Student: The target is a bacterial DUF6883 domain-containing protein, possibly just one domain of it: MSGAASREAPIFHNMSDAVVSEAKVRDYLLATSHPDGRGKATFFLARGFTPQDWHEMADALRAQGSENPVERYESTPYGRKIIVRCHMVTPDGRNPCILTVWMEEDGKPIRLVTAYPG

The starting design is an 85-residue minibinder: MIEKAKELLKKMKEIYKKYEENKKEFNKFPDQLDALDVDEFWGYMKRLERLIESGDEIDEKEFNEILDNFKEFSEKFFELLKILQ

Structure prediction before any mutation:
Amino acid sequence: MSGAASREAPIFHNMSDAVVSEAKVRDYLLATSHPDGRGKATFFLARGFTPQDWHEMADALRAQGSENPVERYESTPYGRKIIVRCHMVTPDGRNPCILTVWMEEDGKPIRLVTAYPG
Amino acid sequence: MIEKAKELLKKMKEIYKKYEENKKEFNKFPDQLDALDVDEFWGYMKRLERLIESGDEIDEKEFNEILDNFKEFSEKFFELLKILQ
Repeated sequence: MSGAASREAPIFHNMSDAVVSEAKVRDYLLATSHPDGRGKATFFLARGFTPQDWHEMADALRAQGSENPVERYESTPYGRKIIVRCHMVTPDGRNPCILTVWMEEDGKPIRLVTAYPG
Repeated sequence: MIEKAKELLKKMKEIYKKYEENKKEFNKFPDQLDALDVDEFWGYMKRLERLIESGDEIDEKEFNEILDNFKEFSEKFFELLKILQ
């Protein structure tokens, strides 16, 4: 008899080879000047990430995507989104719950679409 | 290489301006908008600006990465723009 809250095994997706580009991290998620990304940048900068070390954030995002269960998949005409919630390791040690959105298109590596506090 | 980069940046800025002018209409097509990934395009545009402003020689692989993003974005963008017309 299962005592777990879920009766299905969690699904994990390996994001270790997913594309998390400099443009996405340095020039969107950490860019307070971005027209639609300022709030996200404020949040992630406060967690101790820096634009100069964007690779560290890219690695943290891939780890968050790999080490937490998939919350859901969403089908689109261009492929599917993979949504992963929660804990991301951050330099300030708060390790907040964030939501990451990944895109899987045929013939391409998985890529990060966005990330935000969850 | 610097001349090609400046020409590409000009084209990227022109497309981004067209996106801004039609932003409300694009918001009616959220799946297409997600696939277009305007936020990443903006990031690549700013990266190219920095490379040009630095005065250093632009690495060919780095330029081609930006160019590839531009080509994919442009194709999807103009396809979506035709739907709005």

What does the site look like?

Tutor: The target presents a helical stretch with E22, K24, R26, D27 and Y28, strands carrying T76, K81 and R111, and loops with H34, P77, Y78, E105 and K108. Every structure and binding effect here is a computed prediction, not a measurement. The starting binder has no reliable placement on the target. Each variant is compared with the baseline, the best design so far.

Student: What happens with K23G and D37V in the binder?

Tutor: The variant scores below the start, which remains the baseline. Glycine removes a charge from helix 1, and valine removes one from a loop. Neither design docks convincingly, so contacts cannot explain the difference.

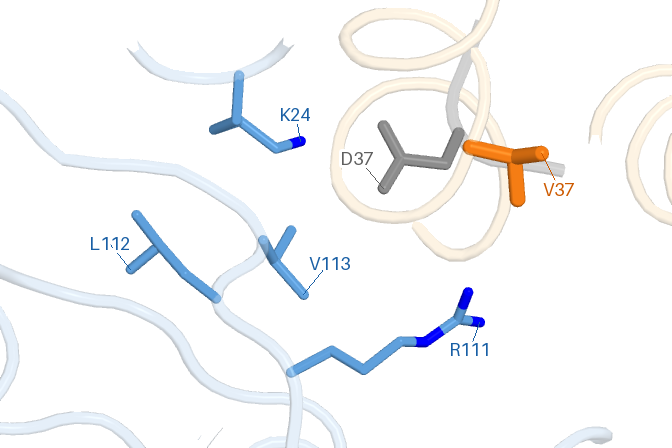
D37V near target K24, R111, L112 and V113, with the old side chain gray, the new one orange and target residues blue. In every panel, a dashed line is a polar contact in that particular model; the text follows the consensus of the predictions, so the two can differ.

Student: And K46N with E62K?

Tutor: Predicted affinity increases, making this the baseline. The binder now has a defined placement, in which N46 on helix 3 just grazes target D27, while K62 on helix 4 has no lasting partner. Such sparse contacts do not reveal which replacement matters.

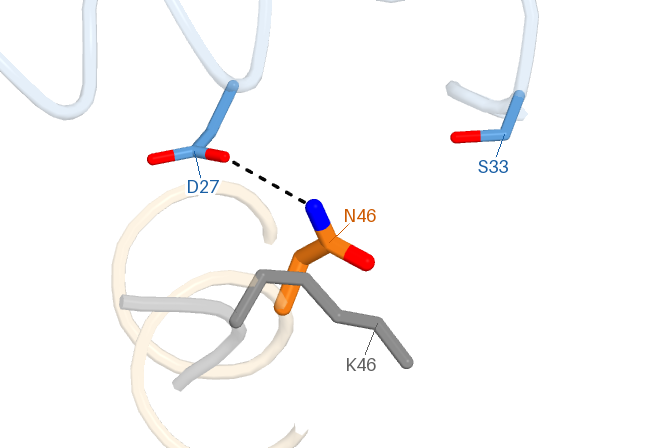
K46N with target D27 and S33.

Student: What about K76R, on helix 4?

Tutor: It scores above the baseline and is kept. Both side chains lie against target Y78, form a salt bridge with E105 and sit near the positive K108 and R111. With the partners unchanged, I can only infer that arginine's broad, flat guanidinium group suits the ring and the carboxylate better.

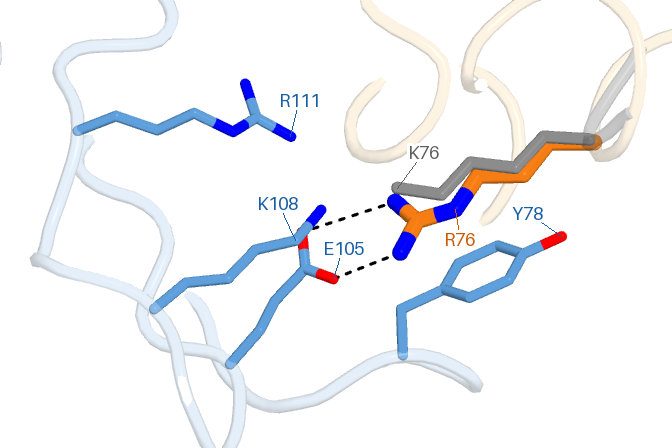
K76R with target Y78, E105, K108 and R111.

Student: Suppose E40R is combined with R76K?

Tutor: The modelled interaction gets much weaker, and both are discarded. E40, on helix 3, hydrogen-bonds to target S21 and pairs with K24 in the baseline, but the variant has no dependable placement. Arginine may be repelled by K24, although undoing the gain at position 76 could contribute too.

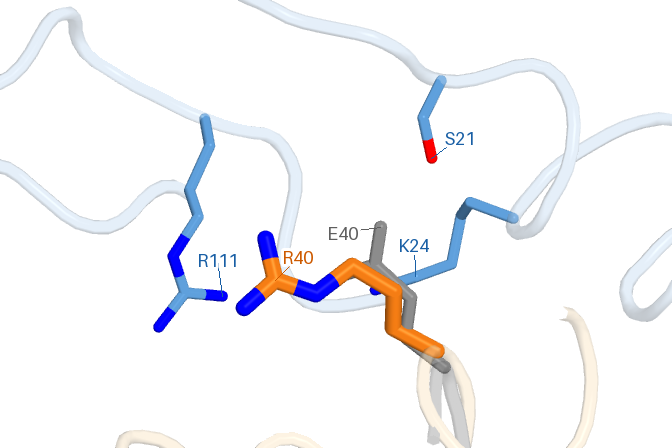
E40R with target S21, K24 and R111.

Student: And G43L with R76K?

Tutor: This scores far below the baseline, which stands. G43, on helix 3, only brushes target A23 and D27, and the variant no longer docks reliably. An earlier design docks with K76, so I suspect leucine crowds a close approach that glycine allows. The size of the drop still belongs to the pair.

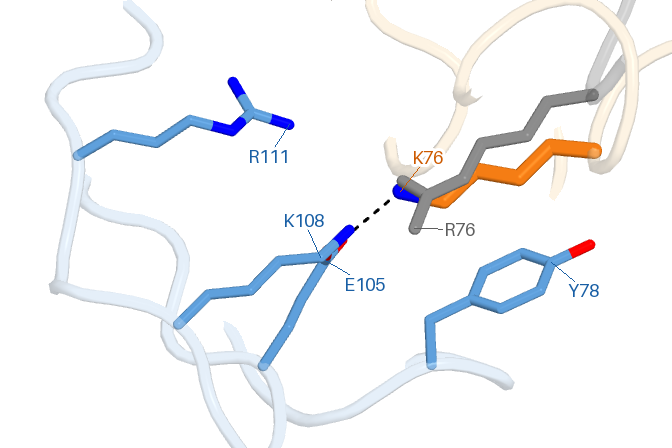
R76K with target Y78, E105, K108 and R111.

Student: How do D31E and E72Q fare?

Tutor: They are expected to hurt, so neither stays. On helix 2, D31 pairs with target K81 despite lying near the negative E74, whereas the longer E31 merely skims S75, T76 and P77. On helix 4, Q72 avoids the like charge of target E105 but turns a salt bridge with K108 into a hydrogen bond. Binder E40 also loses its bridge to K24. The lost charge pairs may together account for the decline.

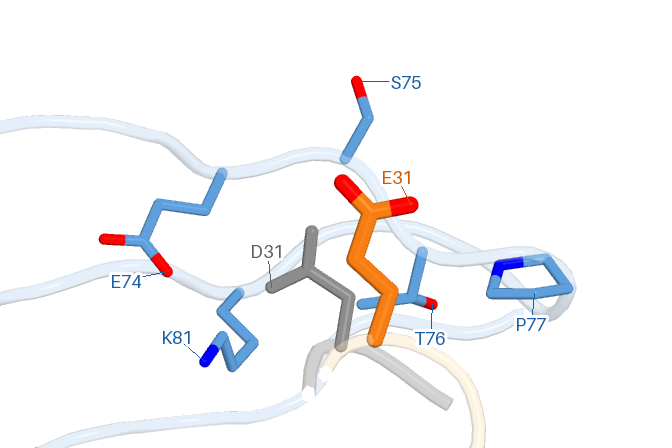
D31E with target E74, S75, T76, P77 and K81.

Student: What does R47L do on helix 3?

Tutor: The modelled interaction gets stronger, and L47 joins the baseline. Arginine's salt bridge with target E22 gives way to leucine resting against D27. Binder N46 now packs against D27 and hydrogen-bonds to its backbone, and W42 meets target Y28, while D39 lets go of target H34 and moves clear of the like-charged D36. The shorter side chain may let the helix settle more favorably.

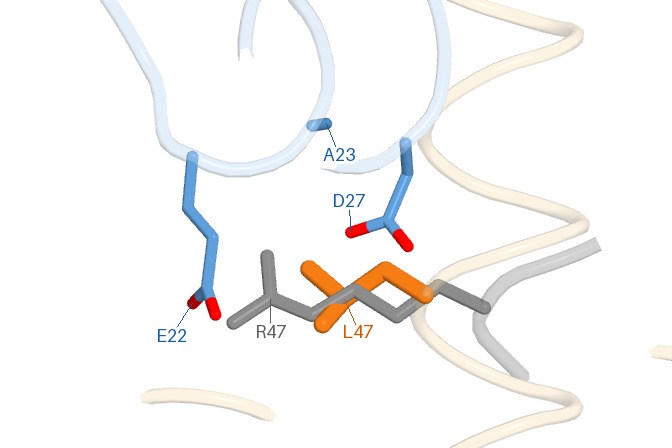
R47L with target E22, A23 and D27.

Student: What about D37I together with R50Y?

Tutor: Predicted affinity decreases sharply, so the baseline holds. The loop residue D37 bridges target K24 and R111, and R50 on helix 3 bridges E22 and D27. Neither new side chain is charged, and the binder's placement becomes uncertain. Both sets of salt bridges may matter, but this variant cannot separate them.

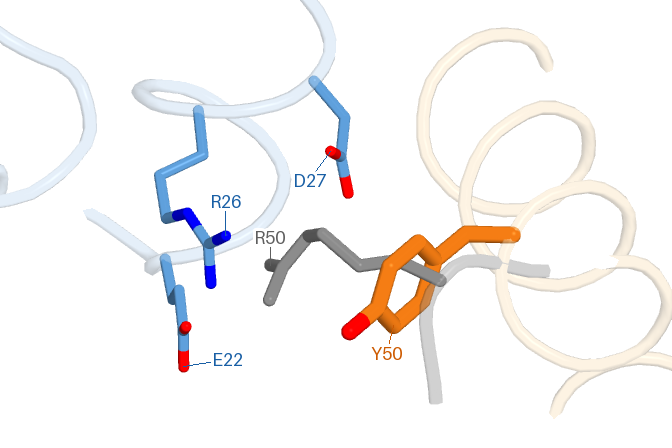
R50Y with target E22, R26 and D27.

Student: And E40L alone?

Tutor: It scores about level with the baseline and is not adopted. Here E40 hydrogen-bonds to target S21, lies along K24 and pairs with R111. Leucine gives up the polar bonds but sits against A23 and K24. Packing apparently compensates, so a negative charge is not essential at this position.

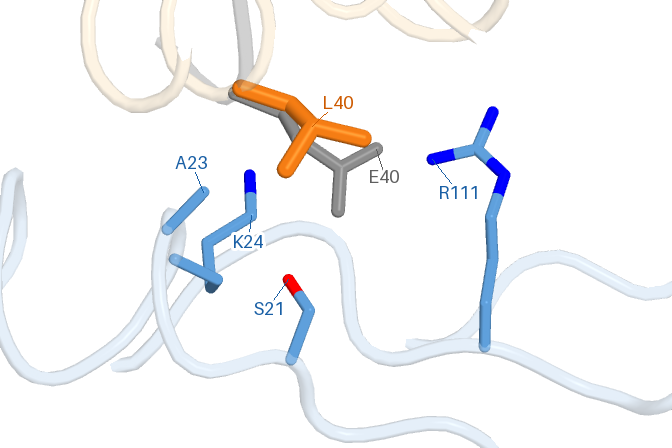
E40L with target S21, A23, K24 and R111.

Student: What comes of D31N and L51K?

Tutor: The pair is expected to help, and both carry forward. In the current baseline, D31 has only glancing contact with target S75, T76 and P77. N31 hydrogen-bonds to K81 and the S75 backbone, and binder E40 regains its bridge to K24. Position 51, on helix 3, has no steady partner either way. An amide can both donate and accept hydrogen bonds, which plausibly suits this strand, though its share is not isolated.

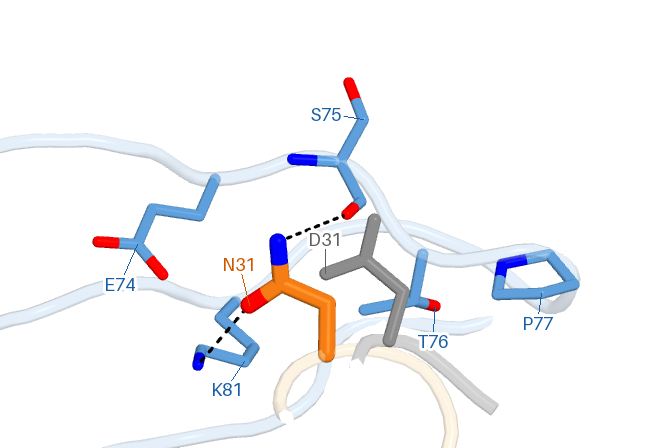
D31N with target E74, S75, T76, P77 and K81.

Student: How about D37N and E40F?

Tutor: That variant scores far below the baseline and is set aside. N37 still reaches target K24 and R111, but with hydrogen bonds in place of salt bridges. F40 leans on S21, losing glutamate's hydrogen bond there and its bridge to K24. Binder D39 picks up K24 and N31 meets T76, but D39 and W42 leave target Y28, and binder Y16 loses its bond to H34. Since leucine is tolerated at 40, the lost charge at 37 or the ring's bulk seems the likelier cause.

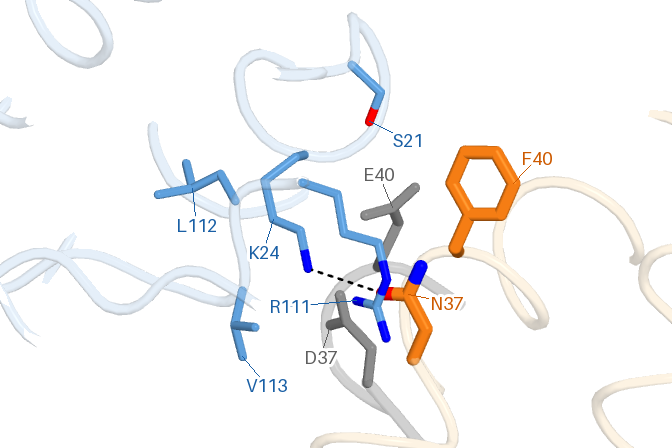
D37N and E40F with target S21, K24, R111, L112 and V113.

Student: And Q32M with I52L?

Tutor: Predicted affinity increases, and this becomes the baseline. On helix 2, M32 touches target P77 more lightly than glutamine does, while position 52 on helix 3 holds no contact before or after. Binder L80 gains packing against target Y78. That suggests a small repositioning, but the edited residues' own contacts do not explain the gain.

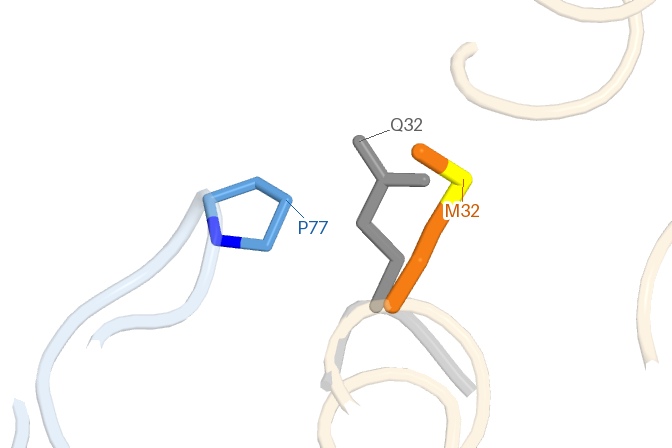
Q32M with target P77.

Student: What does R50N do by itself?

Tutor: It weakens the modelled interaction, so R50 stays. Arginine spans target E22 and D27 and lies against R26, despite their shared charge. Short, neutral asparagine scarcely reaches D27. This acidic patch appears to reward a long, positive side chain.

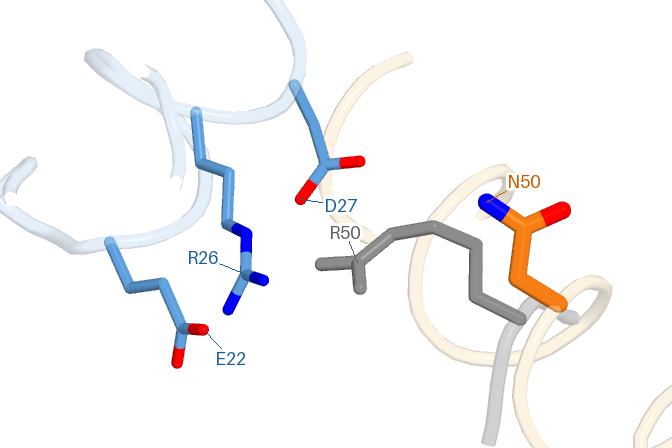
R50N with target E22, R26 and D27.

Student: And L80M, on helix 4?

Tutor: Predicted affinity is essentially unchanged, and the baseline keeps leucine. L80 nestles against target P77 and Y78, whereas methionine makes no persistent contact. That packing therefore seems to contribute little.

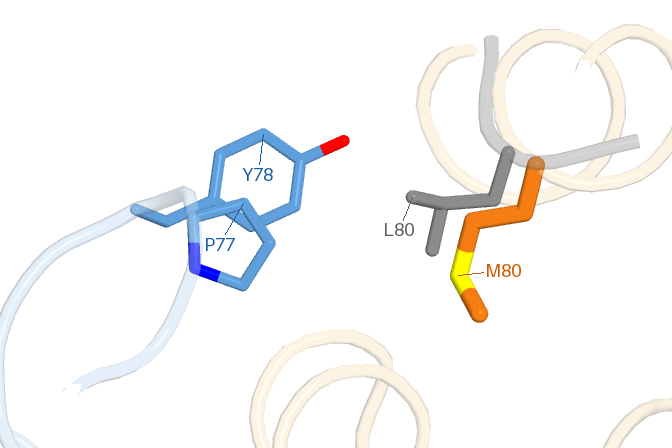
L80M with target P77 and Y78.

Student: What about R50K with E65D?

Tutor: Together they are expected to hurt, and the baseline is retained. K50 keeps the bridge to target D27 but not to E22. On helix 4, D65 loses glutamate's faint contact with target S21. Binder N46 also stops packing against D27, and L47 against E22. Lysine's single amino group may be less able to span both acids, though E65D could share the blame.

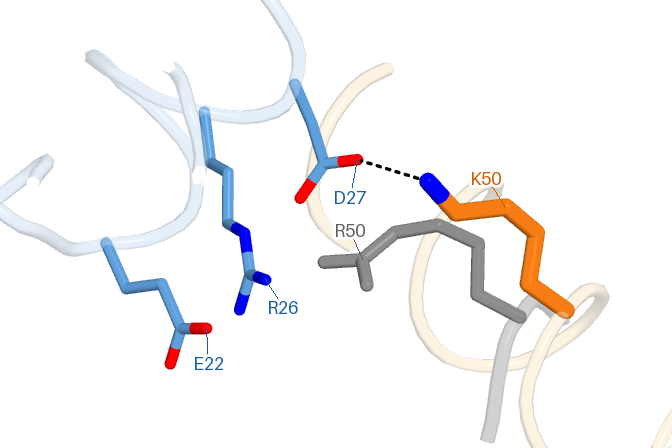
R50K with target E22, R26 and D27.

Student: And A35Y with L47E?

Tutor: The modelled interaction stays about the same, so neither is taken up. On helix 2, A35 sits against target T76 and Y78. Tyrosine instead lies against Y78 and E105, and the binder backbone at 34 and 35 hydrogen-bonds to R111. E47 keeps leucine's contact with target E22, but not its packing on A23 and D27, and puts a negative charge beside both acids. Binder N31 loses its bond to S75, D34 its packing on K81, and R76 its packing on Y78. Gains and losses may cancel.

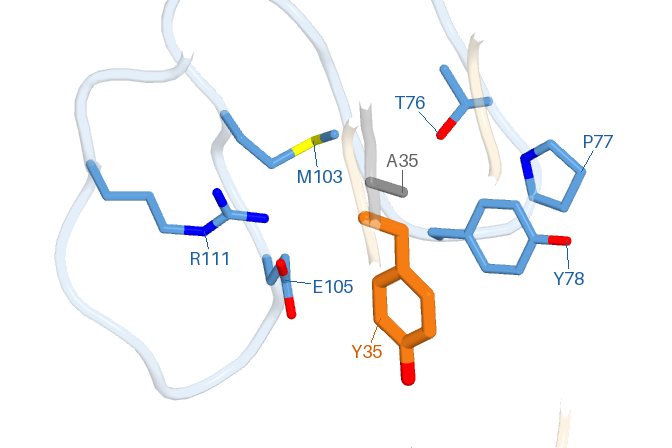
A35Y with target T76, P77, Y78, M103, E105 and R111.

Student: Which design comes out best overall?

Tutor: The one carrying D31N, Q32M, K46N, R47L, L51K, I52L, E62K and K76R. It scores far above the start and has a confidently predicted interface: MIEKAKELLKKMKEIYKKYEENKKEFNKFPNMLDALDVDEFWGYMNLLERKLESGDEIDEKKFNEILDNFKEFSERFFELLKILQ

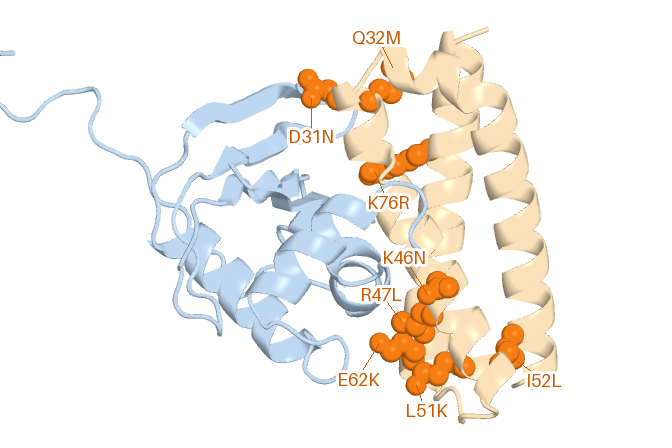
The final complex, with the target pale blue, the binder pale orange and side chains that differ from the start as orange spheres.

Student: So what does this target want from a binder?

Tutor: The predictions favor charges matched to each patch. Binder R50 spans target E22 and D27, with K62 also reaching E22 in the final model. R76 pairs with E105 while lying against Y78, and it scores above lysine. Acidic D37 faces target K24 and R111, although its replacements only appear alongside other changes. Binder K23, D34 and E72 add bridges to target D36, K81 and K108, respectively.

Around those charges, the predictions favor leucine over arginine at binder position 47, beside target E22, A23 and D27. They also fit asparagine at 31 bonding to the target strands, D39 bonding to Y28, and W42 covering S33 and H34. Position 40 accepts glutamate or leucine, and 80 accepts leucine or methionine.

They argue against shortening or neutralizing R50. More tentatively, because the evidence comes from paired replacements, they discourage removing the charge at 37, adding bulk at 43, or putting arginine or phenylalanine at 40.